# A nanobody against the methanesulfonate monooxygenase ferredoxin subunit

The nanobody covers a patch of loops and strands on the ferredoxin subunit of methanesulfonate monooxygenase from Pseudomonadota. All structures here are models, and every effect on binding is a computed estimate that no experiment has checked.

Target: MNADDPTWSKLCSLAELKEDALHPMEIDGIPVLVVNGRDKRLVIPRSCPHMANSLAEGAFDGHVLTCTKHLWQWSIDEGGEPVGMAEAPLLCYETLESNGELFCRAATELKYEHEDDDA

Starting nanobody: QVQLQESGGGLVQAGGSLRLSCVASGRSISDDTVVWFRQAPGKERKFVAAIRDTLIVYAESVKGRFTISRDNAKNTVHLQMNSLKPEDTAVYYCHSTDLETDNEYWGKGTQVTVSS

Backbone model:
Amino acid sequence: MNADDPTWSKLCSLAELKEDALHPMEIDGIPVLVVNGRDKRLVIPRSCPHMANSLAEGAFDGHVLTCTKHLWQWSIDEGGEPVGMAEAPLLCYETLESNGELFCRAATELKYEHEDDDA
Amino acid sequence: QVQLQESGGGLVQAGGSLRLSCVASGRSISDDTVVWFRQAPGKERKFVAAIRDTLIVYAESVKGRFTISRDNAKNTVHLQMNSLKPEDTAVYYCHSTDLETDNEYWGKGTQVTVSS
């Protein structure tokens, strides 16, 4: 896929991302979290898969992301797969890296089942 | 009715140690996720350490220096802080989440000041 496809939106320059860090951002009004890990980078919803809590305040060591409410954990190196007690993987937006830029495809906000309401 | 009370803060020289305690009353926290956060003046609150059952998680900046533990008989969670640095200066807060109801409880905080 290439960045000329109009469904890709530029999220940020890769040079803006700090190593082993979480970066809250928006793409077309949709809140996202860039998880810039030691070996892999993901773009995810800010919500915890388990319950209402923001992952932007999570513990992150460059490899494992921990939600601070129930201590569910995910391996970023394994694409957001559960570790330990976690029972659901992270949802991930599609991304493309081109010419030092990070693009994201976020036509609709990814939401977990606990978030599915029209409130 | 439910209260968390932190204690054990104070002034200590760099390289020293302090032991914080968080004592709960009004309900048992033995099944809760208990988290220590800290907040330096003018800064955002930061995660320090957490315990849930046998799972323990530390912030990278405190690994190897801090130890979180639980004494369920006393309804207490401790944070042993060794090899303290000036960067550890903050108000330390105990936070507990009731995993059945999702209710959250905060203590009022205890000041830790590490002089160089």

Numbering runs sequentially along each chain. The starting design covers target Thr66 and Thr68 through Leu71, with its framework beside target Ala59 and Asp61. Every swap is in the binder and is judged against the template, the best design so far.

## 1. Position 99

Q: What does L99W do in CDR3?

A: It is predicted to be neutral. Tryptophan rests against target His70 as leucine does, while binder Arg52 loses its hydrogen bond to that histidine's backbone. The larger ring brings no net gain, and the template stays.

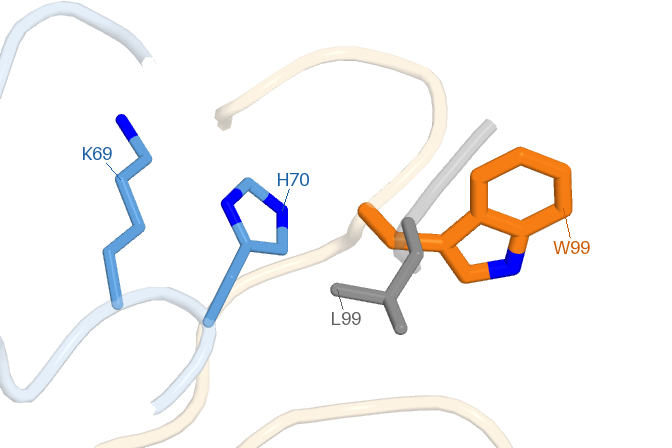
L99W beside target Lys69 and His70, with the old side chain gray, the new one orange and target residues blue. Each close-up shows one of several predicted models, with close polar atoms joined by dashes; some don't hold up in repeat predictions, and the text doesn't count them.

## 2. Position 55

Q: How does L55A in CDR2 fare?

A: This design is a poorer predicted binder and cannot be placed reliably. Binder Leu55 lies against target Leu71, and alanine is probably too short to preserve that hydrophobic contact.

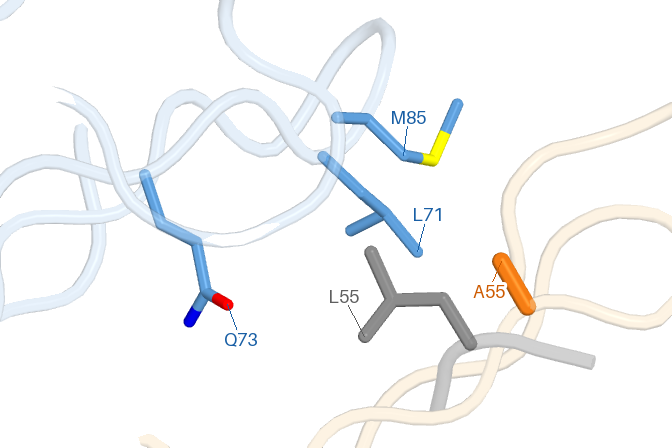
L55A near target Leu71, Gln73 and Met85.

## 3. Positions 51 and 102

Q: What follows from pairing I51L in CDR2 with D102L in CDR3?

A: The design ranks lower, with an uncertain pose. Binder Ile51 only grazes target Leu71, whereas Asp102 forms a salt bridge with target Lys69. Losing that charge pair is a plausible cause, though neither swap is tested alone.

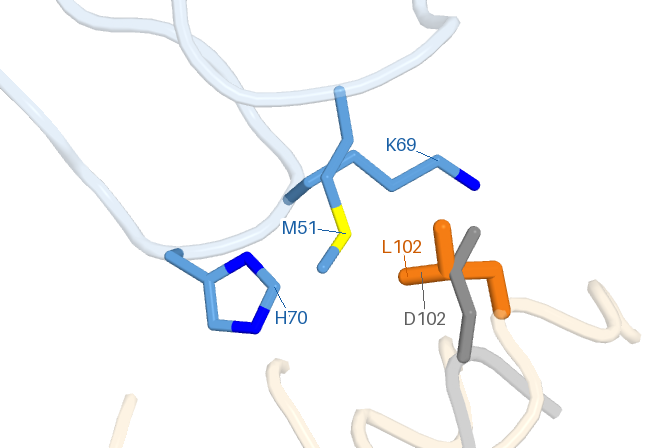
D102L near target Met51, Lys69 and His70.

## 4. Positions 33, 50, 97 and 102

Q: How do T33Y, A50W, T97E and D102E act together?

A: They are predicted to be strongly deleterious, and no dependable pose emerges. In the template, binder Thr33 (CDR1) hydrogen-bonds to the backbone of target Lys69, Ala50 (CDR2) touches target Leu71, and Thr97 and Asp102 (CDR3) flank the lysine. Every replacement is larger, so crowding may contribute.

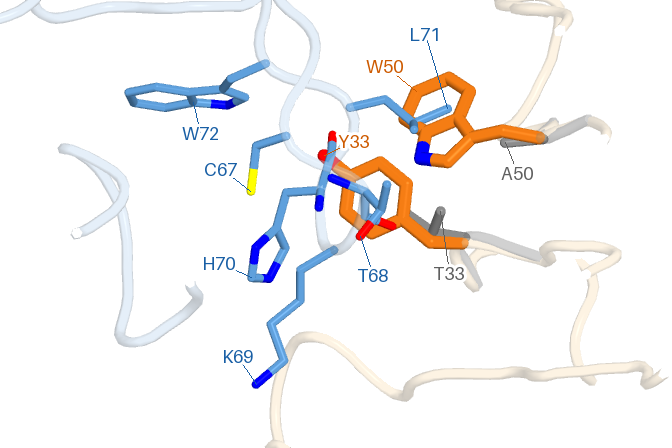
T33Y and A50W laid onto the template's pose, near target Lys69, His70 and Leu71.

## 5. Position 99

Q: What happens with L99Y?

A: The design ranks about level with the template, which stays. Tyrosine keeps the contact with target His70, and binder Asp102 gains a hydrogen bond to that residue. As with tryptophan, an aromatic ring seems tolerated but unrewarded.

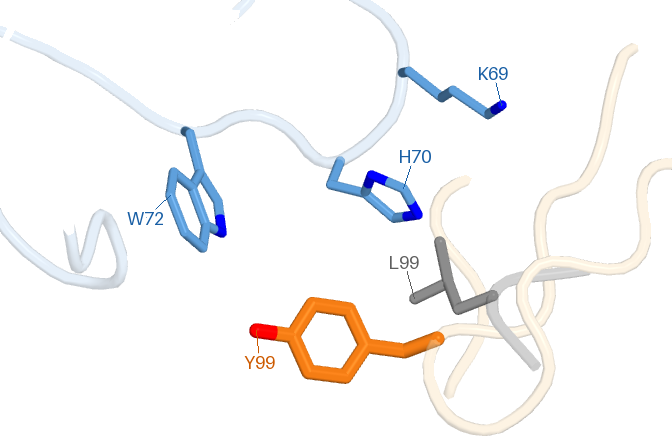
L99Y near target Lys69, His70 and Trp72.

## 6. Positions 51, 55, 97 and 102

Q: Where does a design with I51T, L55H, T97L and D102L rank?

A: It ranks far lower, and its placement is unresolved. The swaps put polar residues where the binder meets target Leu71 and nonpolar ones beside charged target Lys69. Either mismatch could hurt.

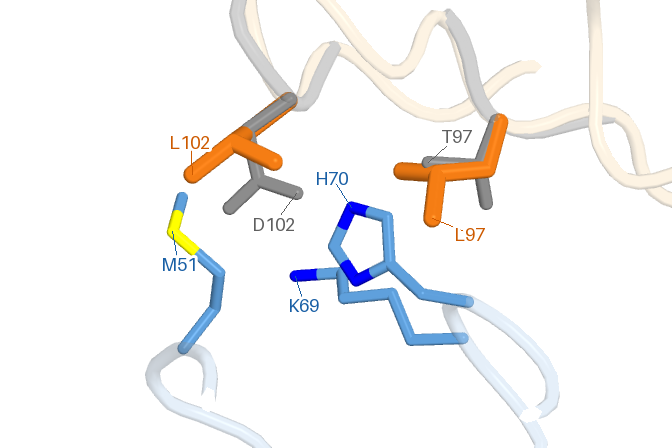
D102L and T97L overlaid on the template's pose, near target Met51, Lys69 and His70.

## 7. Positions 33, 51, 55 and 102

Q: What is the effect of T33D, I51Q, L55M and D102Y?

A: The result is a much poorer predicted binder with no trustworthy pose. Tyrosine cannot replace the salt bridge to target Lys69, and the other swaps all alter residues touching target Leu71, including a new charge at binder position 33. Their separate effects are unknown.

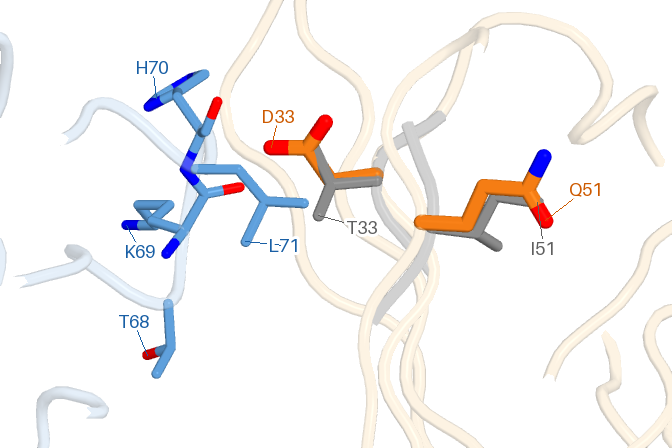
T33D and I51Q overlaid on the template's pose, near target Lys69, His70 and Leu71.

## 8. Position 50

Q: How does A50L compare with the template?

A: It is predicted to be deleterious, leaving the pose in doubt. Binder Ala50 already reaches target Leu71 with a single methyl group. Leucine is also hydrophobic, so its extra size is the likelier problem.

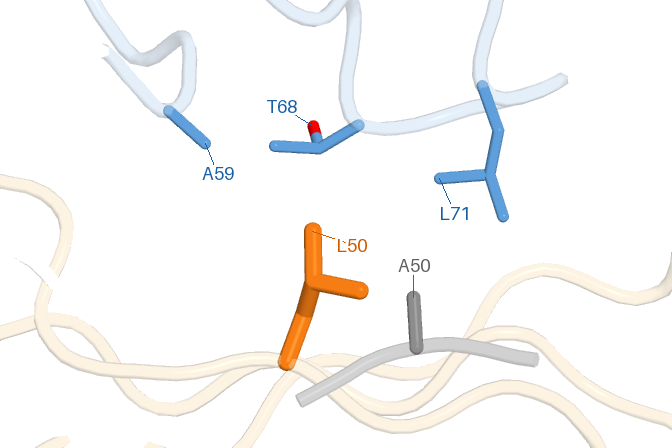
A50L near target Ala59, Thr68 and Leu71.

## 9. Position 50

Q: What about A50H?

A: This design ranks far lower and has no settled placement. Histidine brings both bulk and polarity to the contact with target Leu71. Together with A50L, it suggests a tight, nonpolar space.

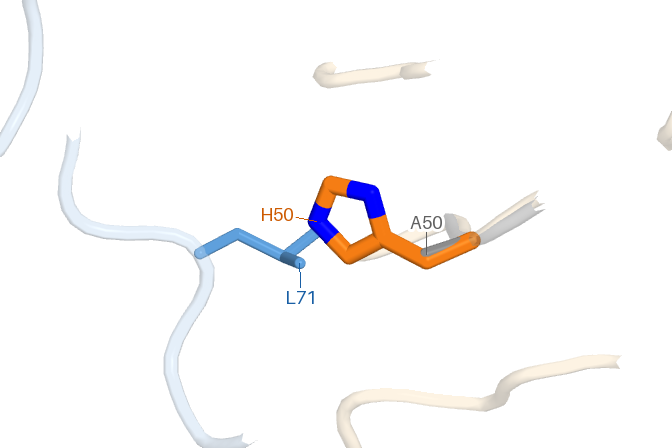
A50H laid onto the template's pose, beside target Leu71.

## 10. Positions 33, 52, 55 and 57

Q: What comes of T33H with the CDR2 swaps R52S, L55A and V57S?

A: The set is predicted to be strongly deleterious, and the pose is unreliable. Shortening the CDR2 side chains probably costs Arg52's hydrogen bond to the target His70 backbone, Leu55's contact with target Leu71 and Val57's with target Thr66. Only L55A is known to rank lower alone.

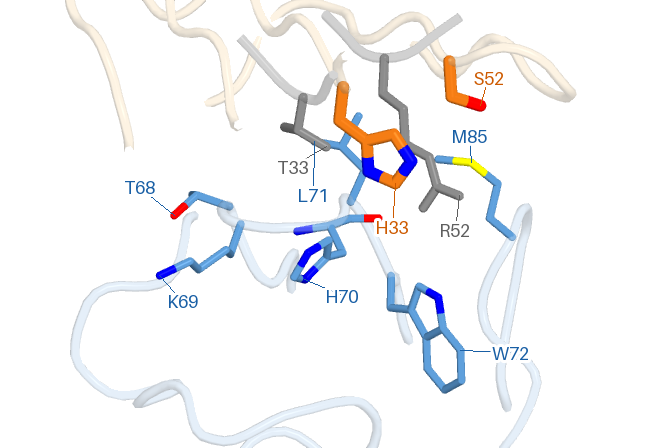
T33H and R52S near target Lys69, His70, Leu71 and Met85.

## 11. Positions 33 and 52

Q: How does the pair T33L and R52Y fare?

A: It is predicted to be neutral, so the template stays. Both positions lose their hydrogen bonds to the target backbone, but Leu33 sits against target His70 and Leu71, and Tyr52 meets target Met85. Binder Thr97 and Asp102 also lose packing with target Lys69. New nonpolar contacts may offset these losses.

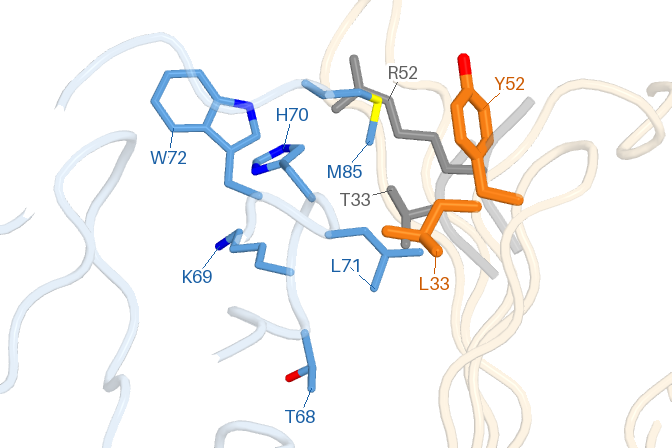
T33L and R52Y near target Lys69, His70, Leu71 and Met85.

## 12. Positions 98 and 104

Q: What do D98E and E104D do in CDR3?

A: They are predicted to be beneficial, and this design becomes the template. Binder Asp98 has no stable target contact, but Glu98 makes a backbone hydrogen bond to target His70. Binder Thr33 and Thr97 also gain contact with that histidine as Leu99 withdraws. Shorter Asp104 gives up Glu104's salt bridge to target Lys69. The loop may settle better around the histidine, though neither swap can be credited alone.

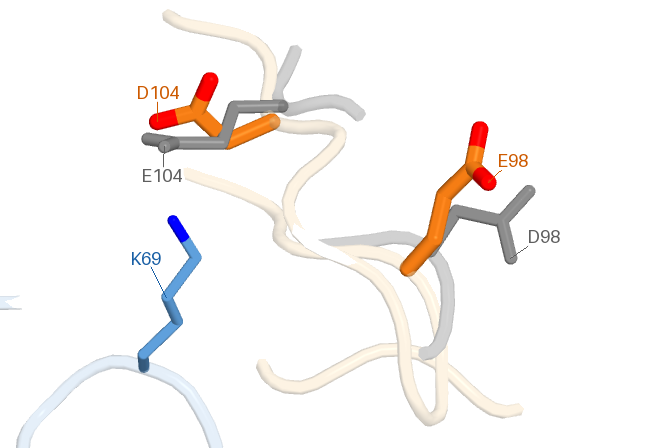
E104D and D98E, shown with target Lys69.

## 13. Position 55

Q: What is the effect of L55V on this template?

A: The design is a poorer predicted binder. Where leucine presses against target Leu71, valine only brushes target Leu71, Gln73 and Met85. The template's salt bridge from binder Arg45 to target Glu57 also disappears. As with alanine, reach appears to be lacking.

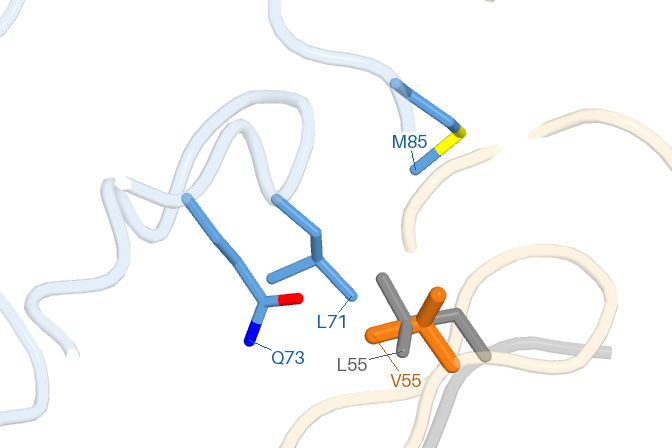
L55V near target Leu71, Gln73 and Met85.

## 14. Position 35

Q: Where does V35H in CDR1 rank?

A: It ranks lower. Valine just grazes target Thr68, while histidine hydrogen-bonds to the backbone of target Thr68 and Lys69. However, binder Arg45 loses its salt bridge, Asp102 loses packing with the lysine, and Glu44 approaches the like-charged target Glu57. These shifts may outweigh the new bonds.

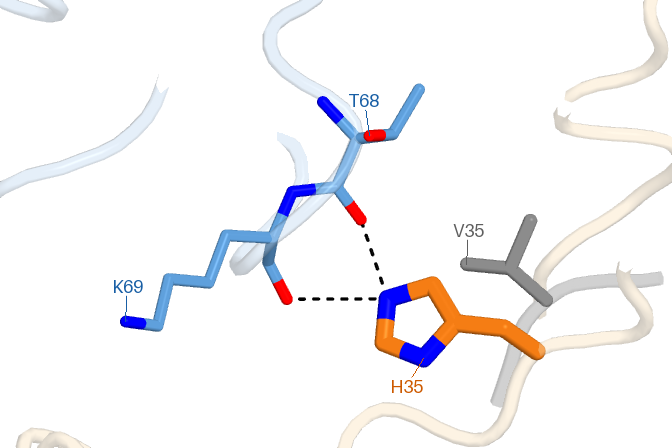
V35H beside target Thr68 and Lys69.

## 15. Positions 55 and 102

Q: What happens when L55H accompanies D102F?

A: The design is a far poorer predicted binder, with no clear pose. Histidine puts a polar ring in place of the leucine against target Leu71. Phenylalanine replaces a small acidic residue lying against target Met51 and Lys69. Either could be responsible.

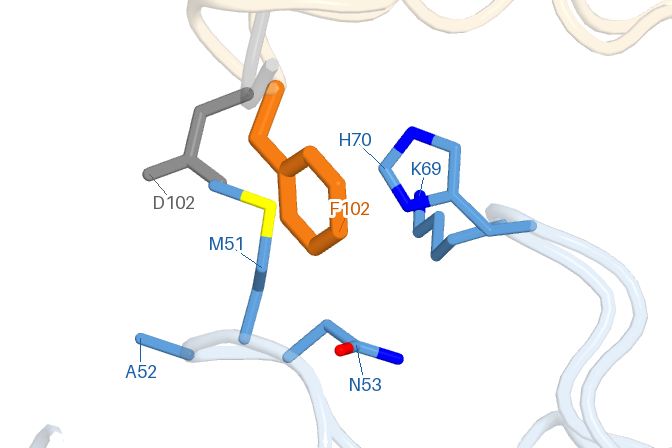
D102F near target Met51, Ala52, Lys69 and His70.

## 16. Position 101

Q: How does T101L in CDR3 fare?

A: It ranks higher and becomes the template. Threonine and leucine both make a backbone hydrogen bond to target His70, so the contacts do not explain the gain.

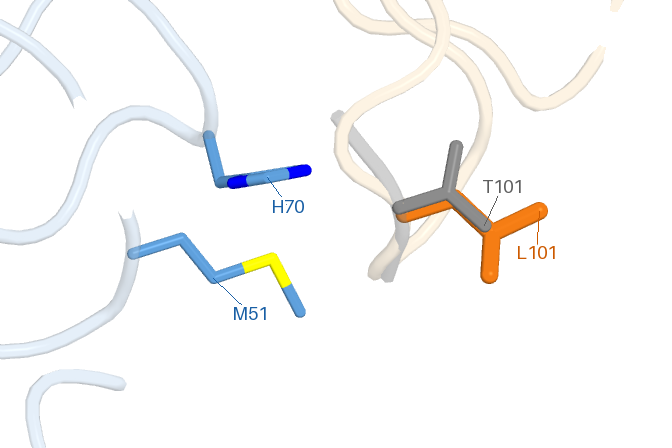
T101L near target Met51 and His70.

## 17. Positions 33 and 55

Q: What follows from T33S with L55F?

A: The pair is predicted to be deleterious. Serine keeps the hydrogen bond to the target Lys69 backbone but loses threonine's packing against target Lys69, His70 and Leu71. Phenylalanine extends the Leu71 contact to target Gln73 and Met85, and binder Asp102 regains a salt bridge with the lysine. The lost packing may matter, but the swaps cannot be separated.

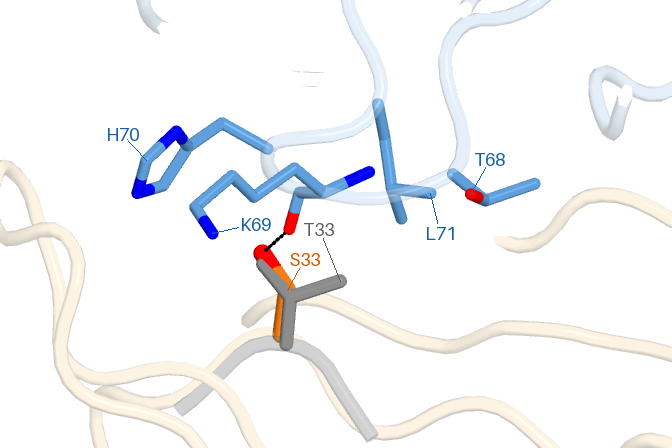
T33S near target Lys69, His70 and Leu71.

## 18. Positions 33, 99, 101 and 102

Q: How do T33S, L99D, L101N and D102N act together?

A: They give a better predicted binder, which becomes the template. Here Ser33 keeps both its hydrogen bond and its packing against target His70 and Leu71. Position 99 still only skims the histidine, and Asn101 retains the backbone bond to it.

Asn102 keeps Asp102's contact with target Met51 and its backbone bond to target Lys69. It adds hydrogen bonds to that lysine and to the target Ala52 backbone, plausibly because an amide can both donate and accept. Binder Asp104 now forms a salt bridge with the lysine, and Leu55 reaches target Gln73. The credit belongs to the whole set.

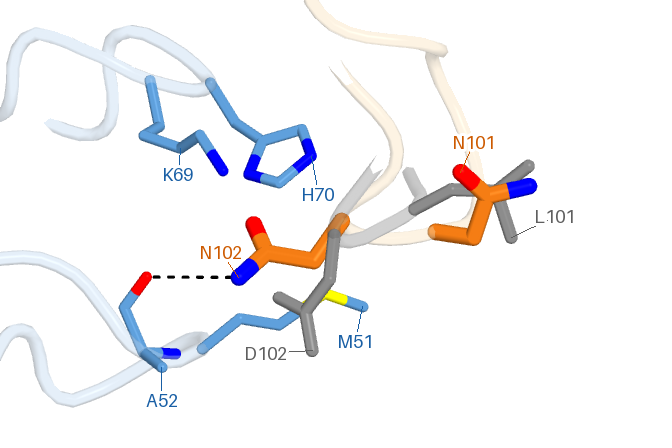
D102N and L101N near target Met51, Ala52, Lys69 and His70.

## What this target wants

Design 18 is the best overall, ranking far higher than the start with a confidently modeled interface. It carries T33S, D98E, L99D, T101N, D102N and E104D.

Final nanobody: QVQLQESGGGLVQAGGSLRLSCVASGRSISDDSVVWFRQAPGKERKFVAAIRDTLIVYAESVKGRFTISRDNAKNTVHLQMNSLKPEDTAVYYCHSTEDENNNDYWGKGTQVTVSS

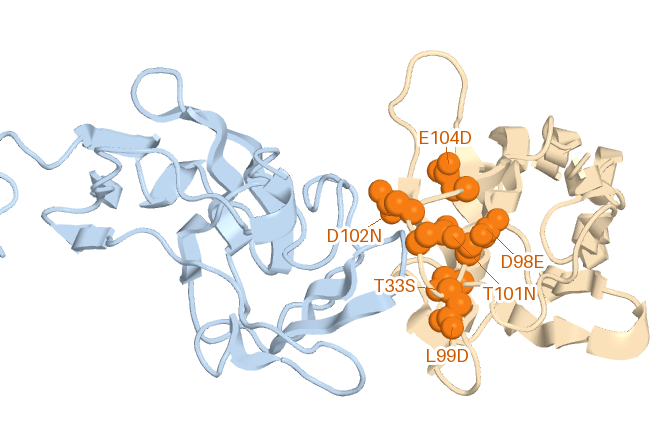
The final complex, with the target pale blue, the binder pale orange and side chains that differ from the start as orange spheres.

The predictions favor a polar CDR3 around target Lys69 and His70. Binder Glu98 and Asn101 hold the histidine through their backbones while Thr97 lies against both residues, Asn102 supplies hydrogen bonds, and Asp104 supplies the countercharge. Every design with a large hydrophobic residue at position 102 ranks lower, though always alongside other swaps. Position 99 is permissive.

At target Leu71, the models prefer a close nonpolar fit, with small alanine at binder position 50 and leucine at 55. Ser33 and Arg52 add hydrogen bonds to the target backbone, although a leucine and tyrosine pair there is tolerated. In the framework, Phe37 and Phe47 cover target Thr68, and Arg45 pairs with target Glu57.

The predictions argue against enlarging position 50, shortening position 55 or placing histidine at 35, where new hydrogen bonds come with losses elsewhere.